# Mutations in an antibody Fv against a DUF1797 family protein

The target is a DUF1797 family protein from Lactobacillales.

Target sequence: MVDSKLKEIINRLAKTTEAEETNRTRRFARDGEDVCAVTYDPTTGSFTFEDLKRNESYEFDNIDLAAIEVFDIL

Starting Fv (heavy chain H:, light chain L:, each numbered sequentially; unprefixed residues are the target's): VH: EVQLEESGGGLVTPGGSLRLSCAASGYTIGDRSTSWVRQTPEKRLEWVAFIKRYTDDTSYPDTVKGRFTISRDDAKNTLYLQMSSLQSEDTAMYYCTRLLALIFEYWGRGTTLTVSS VL: QAVVTQESALTTSPGETVTLTCRSSTGAITDGDYANWVQEKPDHLFTGLIGATSYRIAGVPVRFSGSLIGGKAALTITGAQTEDEAIYFCALAELYSAVFGGGTKLTVL

Structure prediction before any mutation:
């Protein structure tokens, strides 16, 4: 249900924080079109959320906030 | 600059109807989820409606469900709260508030509804 | 149905550190309750301060911080200023909904 979808988003974002990860960006689609992307910066510990439709970005210092923003835009 | 401006408040008798408006400037209203929150004469805040960005997904507490409807007009960059079957307990200052990651970020200055005989 | 409880009033002085708390009738508050803090100043001026327990909204002064202390949500003002005199509301959220506390009137003398 709703919790299951949010868990999947969190799990995908958590992978970007692993030390050996080489691709730290995850893209999320609605109706087959990417609507947002989230990039983790290990030097700051922050997630950058990009709204691909509006060319805007936000920085979150917490994976849960980034995941909720992804969940809300989908 | 992001701004929200509520309007449409007034005096209504019990059982009446009224539509509140929330005009947004500095951003496109449909690009963000938005809630209506009211402050009663006792100064308590109560959430009363939510509309999800990009969709018609809405949510309401039981106290107003079936009587209140939130909607959005993208062409006018305006959010609405249609209220019917109004009761004295609905007397309050009504605010629209823009959400970021479901956090109450920006608030309007409110519009007053008074339900009185 | 949770009842969210806050101190009705607190008094502090400029330069002091003050902590406002928020309690849930259903048990200890966790990060999953997505605690928000909102400031109301005179003439119905509402401003979001903190969300998701500790996330400071852009533009909010760094003297405001959010945390969990002893099963309560807490808003701490480090080095209170006279303009911080206001009413502070806590809200606990479930996905698209929220329950607000009764508000704490902070006086700065």
């Amino acid at each position: 249900m709703v919790d299951s979808k949010l868990k999947e988003i969190i799990n995908r974002l958590a992978k970007t924080t692993e030390a050996e990860e080489t691709n730290r960006t995850r893209r999320f689609a609605r109706d087959g079109e990417d609507v947002c992307a989230v990039t983790y910066d290990p030097t700051t510990g922050s997630f950058t959320f990009e709204d691909l439709k509006r060319n805007e970005s936000y920085e979150f210092d917490n994976i849960d906030l980034a995941a909720i923003e992804v969940f809300d835009i989908l | 600059e992001v701004q929200l401006e509520e309007s449409g408040g007034g005096l209504v008798t019990p059982g009446g109807s009224l539509r509140l408006s929330c005009a947004a400037s500095g951003y496109t209203i449909g690009d963000r989820s938005t809630s209506w929150v009211r402050q009663t004469p006792e100064k308590r805040l109560e959430w009363v409606a939510f509309i999800k960005r990009y969709t018609d997904d809405t949510s309401y507490p039981d106290t107003v469900k079936g009587r209140f409807t939130i909607s959005r007009d993208d062409a006018k960059n305006t959010l609405y709260l249609q209220m019917s079957s109004l009761q004295s307990e609905d007397t309050a200052m009504y605010y629209c508030t823009r959400l970021l990651a479901l956090i109450f970020e920006y608030w309007g200055r409110g519009t007053t509804l008074t339900v009185s005989s | 149905q949770a009842v969210v409880t806050q101190e009705s009033a607190l008094t502090t002085s400029p330069g002091e550190t003050v902590t406002l708390t928020c309690r849930s009738s259903t048990g200890a508050i966790t990060d999953g309750d997505y605690a928000n803090w909102v400031q109301e100043k005179p003439d119905h001026l509402f401003t979001g301060l903190i969300g998701a327990t500790s996330y400071r909204i852009a533009g909010v002064p760094v003297r405001f911080s959010g945390s969990l202390i002893g099963g309560k949500a807490a808003l701490t003002i480090t080095g209170a200023q006279t303009e911080d005199e206001a009413i502070y509301f806590c809200a606990l959220a479930e996905l698209y909904s929220a329950v607000f506390g009764g508000g704490t009137k902070l006086t700065v003398l």

All structures and outcomes described here are computed predictions, and none has been measured.

## Trial 1. H:F50M and H:L100T

H:Phe50 in CDR-H2 grazes Asp72, while H:Leu100 in CDR-H3 packs against Tyr58 and Phe60. With both replaced, predicted binding is far weaker than for the starting design, which remains the incumbent. No reliable pose emerges. Threonine may be too short and polar for the aromatic pair, but either mutation could be responsible.

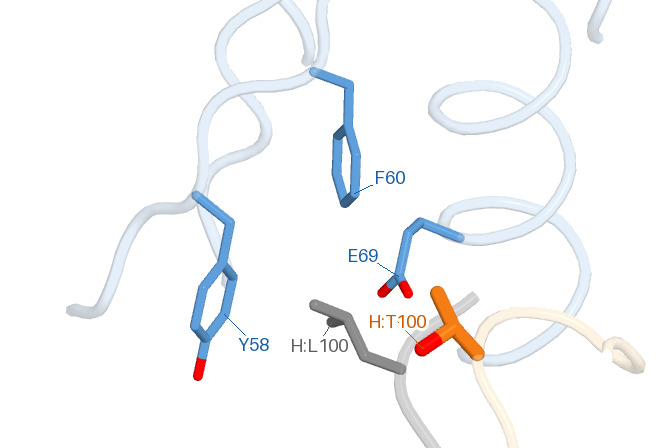
H:L100T near Tyr58, Phe60 and Glu69, with the old side chain in gray, the new one in orange and target residues in blue. In every panel, a dashed line is a polar contact in that particular model; the description keeps to bonds found in a majority of the models.

## Trial 2. H:A101F and L:L95R

H:Ala101 rests on Phe60 and hydrogen-bonds to Glu69 through its backbone; L:Leu95 in CDR-L3 contacts Phe71. The pair is expected to hurt badly and is dropped. The complex cannot be modelled with confidence. Phenylalanine may crowd a tight site, or arginine may suit a nonpolar contact poorly.

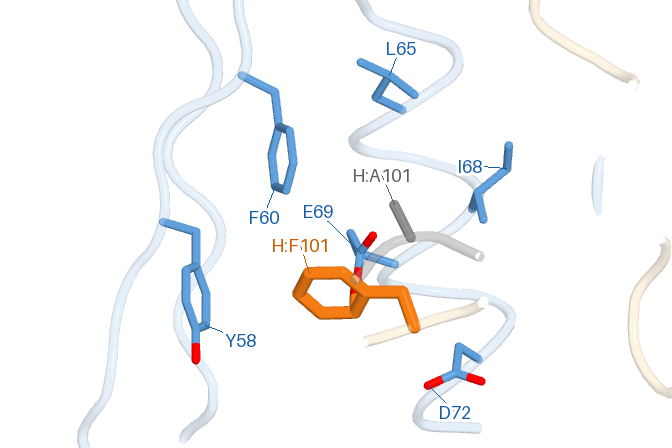
H:A101F among Tyr58, Phe60, Leu65, Ile68, Glu69 and Asp72.

## Trial 3. H:D31W and L:Y55Q

H:Asp31 in CDR-H1 forms a salt bridge with Arg54, and L:Tyr55 in CDR-L2 lies against Phe60 and Leu65. Predicted binding is stronger, and this variant becomes the incumbent.

H:Trp31 packs on Arg54 and Glu56. L:Gln55 keeps the Phe60 contact and hydrogen-bonds to the backbone of Glu59 and Asp61. Elsewhere, H:Arg32 no longer sits near the like-charged Arg54 and H:Leu102 reaches Leu65, although H:Ser33 and H:Lys52 lose hydrogen bonds. The broad indole and the amide's backbone bonds plausibly outweigh the lost salt bridge, but their shares cannot be separated.

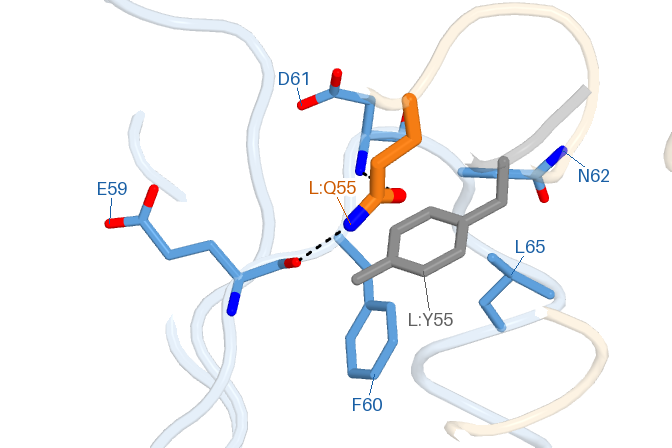
L:Y55Q beside Glu59, Phe60, Asp61, Asn62 and Leu65.

## Trial 4. H:W31K and L:A52Y

H:Trp31 covers Arg54 and Glu56, and L:Ala52 in CDR-L2 sits against Leu65. These mutations leave predicted binding much weaker, so the incumbent stands. No dependable pose is found. Lysine could be repelled by Arg54, and tyrosine may not fit where alanine meets the helix.

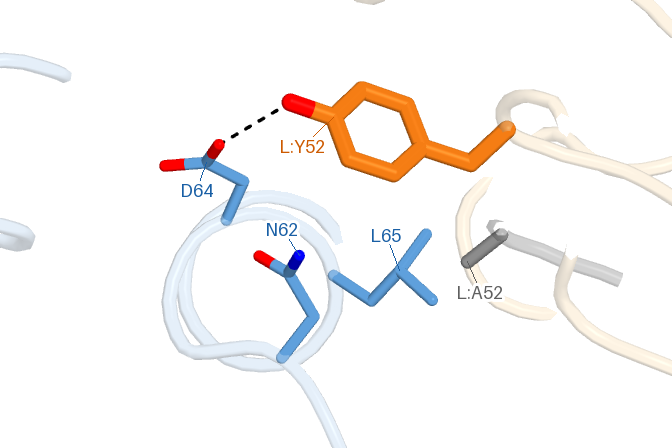
L:A52Y near Asn62, Asp64 and Leu65.

## Trial 5. H:L102I

H:Leu102 in CDR-H3 packs against the helical residues Leu65 and Ile68. Predicted binding is essentially unchanged, and leucine stays. Isoleucine touches the same residues, while H:Ala101 adds packing on Glu69 and L:Tyr96 a hydrogen bond to Asp72, without evident benefit. This patch appears to accept either aliphatic shape.

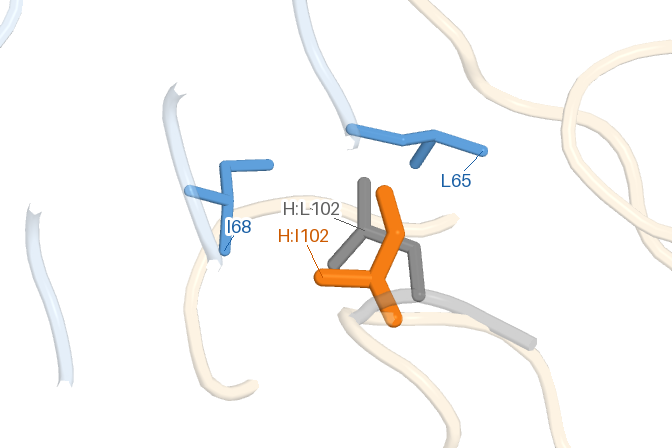
H:L102I against Leu65 and Ile68.

## Trial 6. H:Y54L

H:Tyr54 in CDR-H2 hydrogen-bonds to Arg54 and packs on Arg54, Asp72 and Ile73. The mutation is expected to help and is carried forward.

Leucine retains the packing on Arg54 and Ile73 but gives up the hydrogen bond and the Asp72 contact. H:Ala101 gains packing on Glu69 and L:Gln55 on Asp61, while H:Arg32 loses its hydrogen bond to Tyr58. A compact hydrophobe may fit better between Ile73 and the arginine's aliphatic stem, letting the other loops settle.

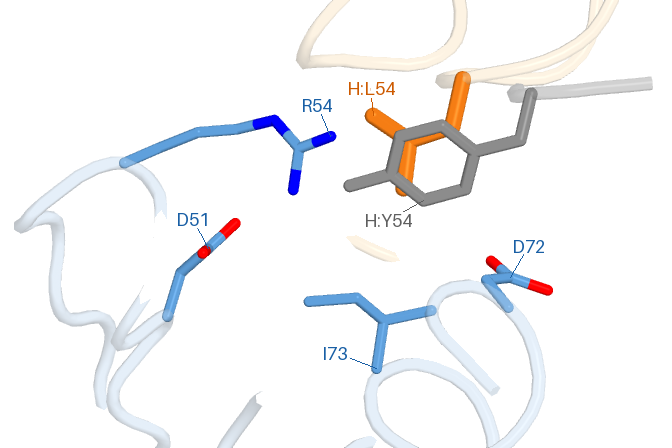
H:Y54L with Asp51, Arg54, Asp72 and Ile73.

## Trial 7. H:R98K and L:L95F

H:Arg98 in CDR-H3 only brushes Tyr58, and L:Leu95 now lies on Ile68. Predicted binding is weaker, and neither mutation is kept. H:Lys98 makes no lasting target contact, whereas L:Phe95 touches Leu6 as well as Ile68. The contacts do not explain the decline well; arginine might support the shape of its own loop.

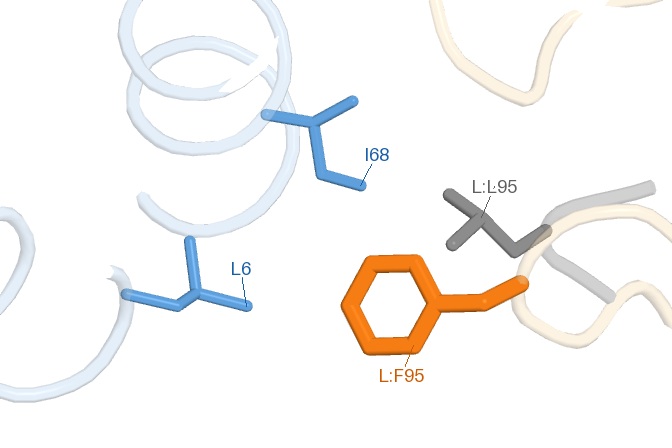
L:L95F near Leu6 and Ile68.

## Trial 8. H:K52N and L:D31R

H:Lys52 in CDR-H2 packs on Asp72 and forms a salt bridge with it; L:Asp31 in CDR-L1 has no persistent target contact. The combination is expected to hurt severely, leaving the incumbent in place. H:Asn52 scarcely reaches Asp72, L:Arg31 skims Asn62, and H:Leu54 loses Arg54. The missing salt bridge is the likeliest cause, though the light-chain mutation may contribute.

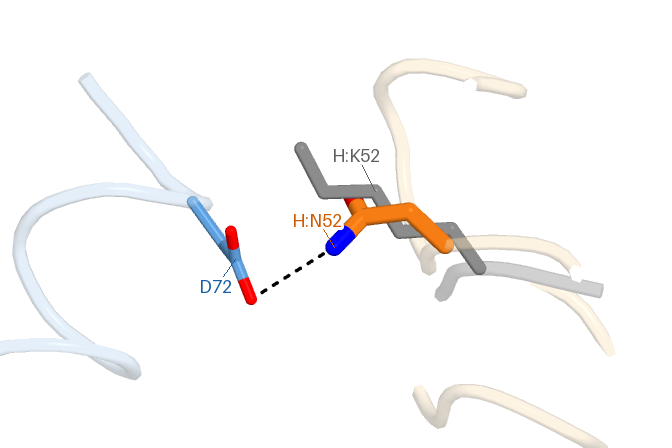
H:K52N beside Asp72.

## Trial 9. H:R32Q and L:Y34S

H:Arg32 in CDR-H1 packs on Tyr58 and pairs with the charge of Glu69. L:Tyr34 in CDR-L1 hydrogen-bonds to Asp64 and lies against Asp64 and Leu65. Predicted binding falls sharply, and the variant is set aside.

H:Gln32 keeps Tyr58 but offers Glu69 only a neutral hydrogen bond, and L:Ser34 loses steady contact with the target. New packing of H:Arg53 on Glu69 apparently cannot offset the loss of a charge pair and an aromatic contact.

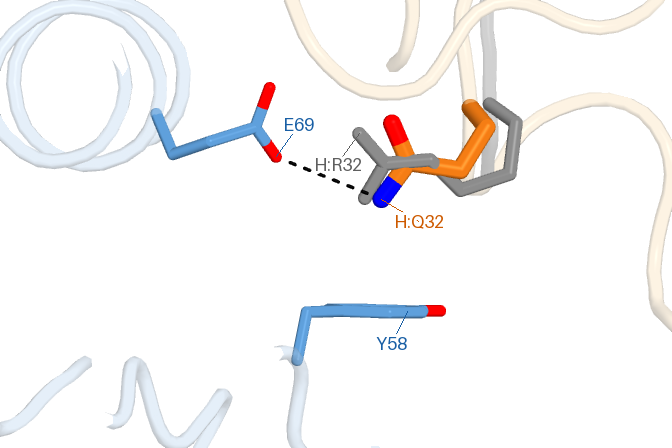
H:R32Q with Tyr58 and Glu69.

## Trial 10. H:K52R and H:A101S

H:Lys52 is salt-bridged to Asp72. H:Ala101 nestles against Phe60, Leu65 and Glu69, with its backbone hydrogen-bonded to Glu69. Together the mutations give stronger predicted binding and a new incumbent.

H:Arg52 preserves the salt bridge, packs on Phe71 and hydrogen-bonds to that residue's backbone. H:Ser101 keeps alanine's contacts and adds a hydrogen bond to the Leu65 backbone, while H:Arg32 loses its packing on Tyr58. Both mutations seem to add polar bonding without sacrificing their existing roles, and either or both may account for the gain.

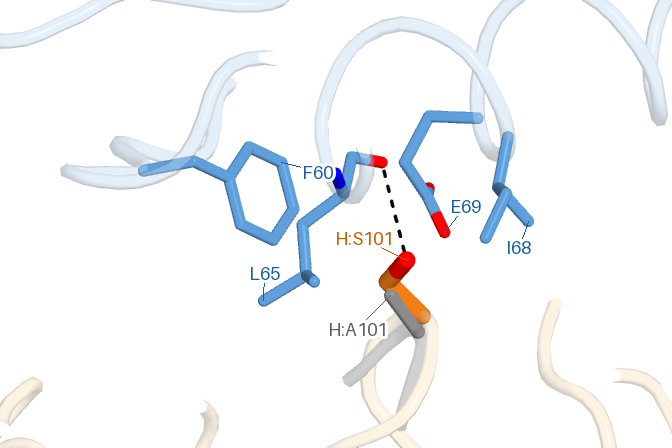
H:A101S among Phe60, Leu65, Ile68 and Glu69.

## Trial 11. H:L54K and H:L100G

H:Leu54 contacts Arg54 and Ile73, and H:Leu100 rests on Tyr58 and Phe60. Predicted binding is far weaker, so both leucines stay. The prediction yields no trustworthy pose. Lysine would bring positive charge toward Arg54, and glycine would uncover the aromatic pair and loosen CDR-H3; either could be costly.

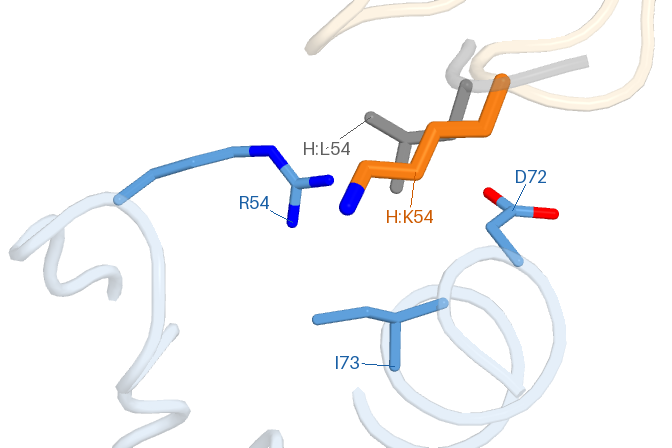
H:L54K, laid onto the earlier design's pose, near Arg54, Asp72 and Ile73.

## Trial 12. H:T55R and H:S101R

H:Thr55 in CDR-H2 lightly touches Asp72, while H:Ser101 is held against Phe60, Leu65 and Glu69. The arginines are expected to hurt greatly and are not adopted. The binder's placement becomes uncertain. Despite the nearby acids, position H:101 probably lacks room for a long side chain, as the phenylalanine variant also suggests, although both were tested alongside another mutation.

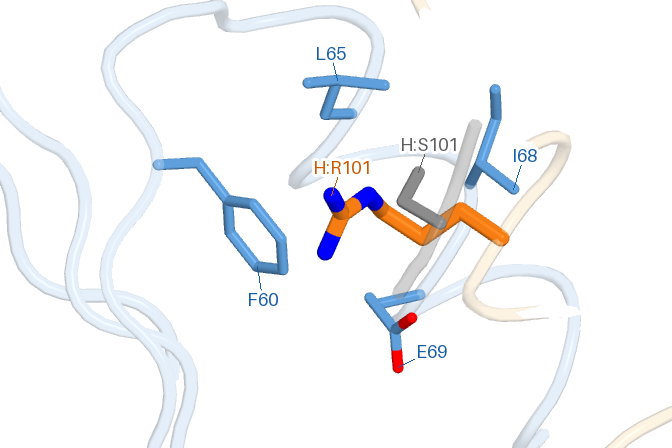
H:S101R with Phe60, Leu65, Ile68 and Glu69.

## Trial 13. H:R53K and H:L102F

H:Arg53 in CDR-H2 forms salt bridges with Glu69 and Asp72 and hydrogen-bonds to the Glu69 backbone. H:Leu102 lies on Leu65 and Ile68. The incumbent holds, as predicted binding is much weaker.

H:Lys53 still pairs with Glu69 and packs on Asp72, but loses the Asp72 salt bridge and the backbone bond. H:Phe102 keeps leucine's partners, while H:Ser101 loses Phe60. Lysine's amine probably cannot span the acids as a guanidinium does, and the ring may also displace CDR-H3.

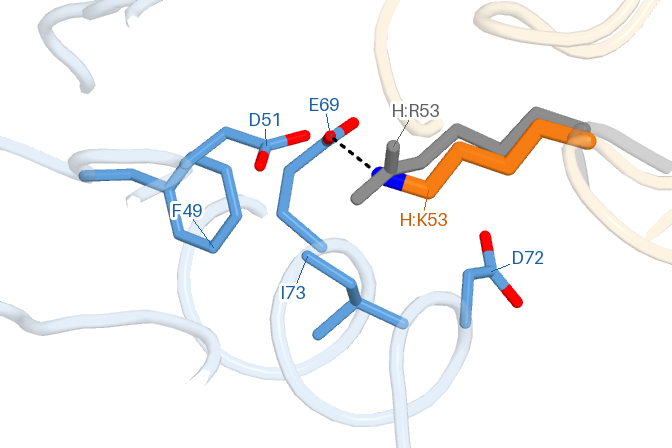
H:R53K among Phe49, Asp51, Glu69, Asp72 and Ile73.

## Trial 14. H:L100M

H:Leu100 packs against Tyr58 and Phe60 on the target's strand. The swap is expected to hurt, and leucine is retained. Methionine touches the same residues, so the contacts alone give no explanation. Leucine's branched, less flexible side chain may fit the rings more closely.

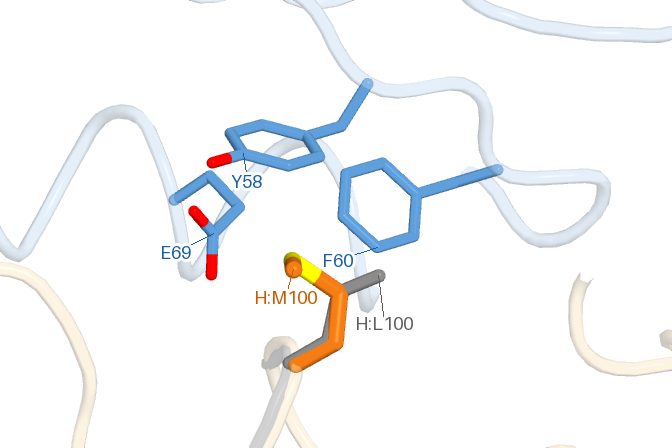
H:L100M with Tyr58, Phe60 and Glu69.

## Trial 15. H:L54G and L:I57F

H:Leu54 sits against Arg54 and Ile73, whereas L:Ile57 in CDR-L2 makes no sustained contact. Predicted binding weakens greatly, and the pair is discarded.

Neither new residue engages the target steadily. H:Arg53 loses its Asp72 salt bridge and comes close to the like-charged Arg54, and L:Tyr34 loses Leu65. Leucine may help position the neighboring arginine as well as supply packing, though an effect of L:I57F cannot be excluded.

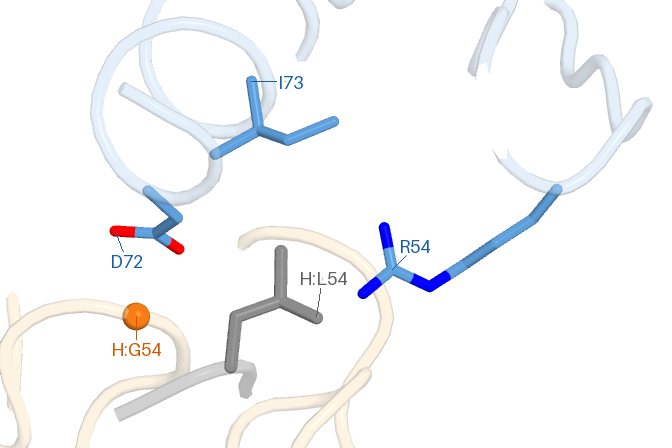
H:L54G near Arg54, Asp72 and Ile73.

## Trial 16. H:S101D

H:Ser101 packs on Phe60, Leu65 and Glu69, and hydrogen-bonds to Glu69 and the Leu65 backbone. With aspartate, predicted binding is far weaker, so serine remains.

H:Asp101 keeps the packing and adds Ile68, but loses the hydrogen bonds and lies close to Glu69 and Asp72. H:Arg52 loses packing on Phe71 and Asp72, and H:Leu102 on Ile68, although H:Arg32 regains Tyr58. Charge repulsion in a confined site is the probable cause.

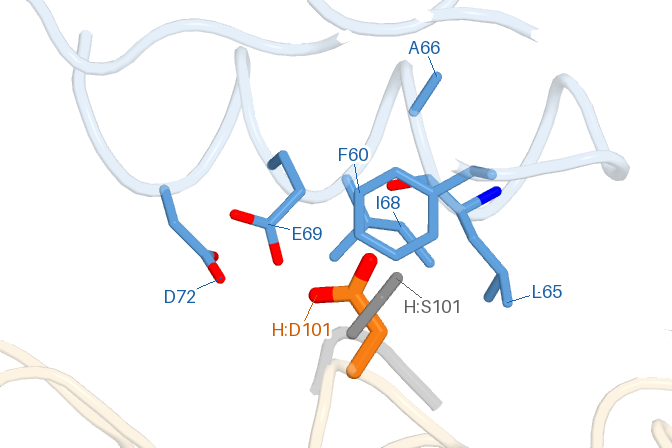
H:S101D among Phe60, Leu65, Ala66, Ile68, Glu69 and Asp72.

## The best design and what the target favors

The best design is that of trial 10, carrying H:D31W, H:K52R, H:Y54L, H:A101S and L:Y55Q. Its interface is modelled with confidence, and its predicted binding is far stronger than that of the starting Fv.

Final sequence: VH: EVQLEESGGGLVTPGGSLRLSCAASGYTIGWRSTSWVRQTPEKRLEWVAFIRRLTDDTSYPDTVKGRFTISRDDAKNTLYLQMSSLQSEDTAMYYCTRLLSLIFEYWGRGTTLTVSS VL: QAVVTQESALTTSPGETVTLTCRSSTGAITDGDYANWVQEKPDHLFTGLIGATSQRIAGVPVRFSGSLIGGKAALTITGAQTEDEAIYFCALAELYSAVFGGGTKLTVL

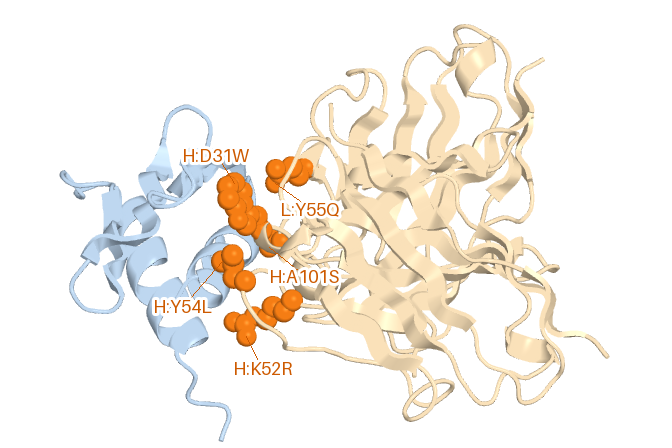
The final complex, with the target in pale blue, the binder in pale orange and side chains that differ from the start as orange spheres.

The predictions favor positive charge facing Glu69 and Asp72, supplied by arginines at H:32, H:52 and H:53. They also favor nonpolar cover for the adjoining surface: leucine at H:100 on Tyr58 and Phe60, leucine or isoleucine at H:102 on Leu65 and Ile68, and leucine rather than tyrosine at H:54 on Arg54 and Ile73. Between the aromatic strand and the helix, H:101 appears to need a small, neutral residue such as serine or alanine.

Around this core, the favored design places H:Trp31 on Arg54 and Glu56, L:Gln55 along the backbone of Glu59 and Asp61, and L:Tyr34 on Asp64 and Leu65. H:Ile103, L:Ala52 and L:Leu95 complete the packing on the helix.

The clearest things to avoid, each tested alone, are aspartate at H:101 and, less severely, methionine at H:100. Paired mutations suggest, with less certainty, avoiding bulk at H:101 or L:52, lysine near Arg54, shorter or neutral replacements for the basic residues at Glu69 and Asp72, and truncation of H:Leu54, H:Leu100 or L:Tyr34.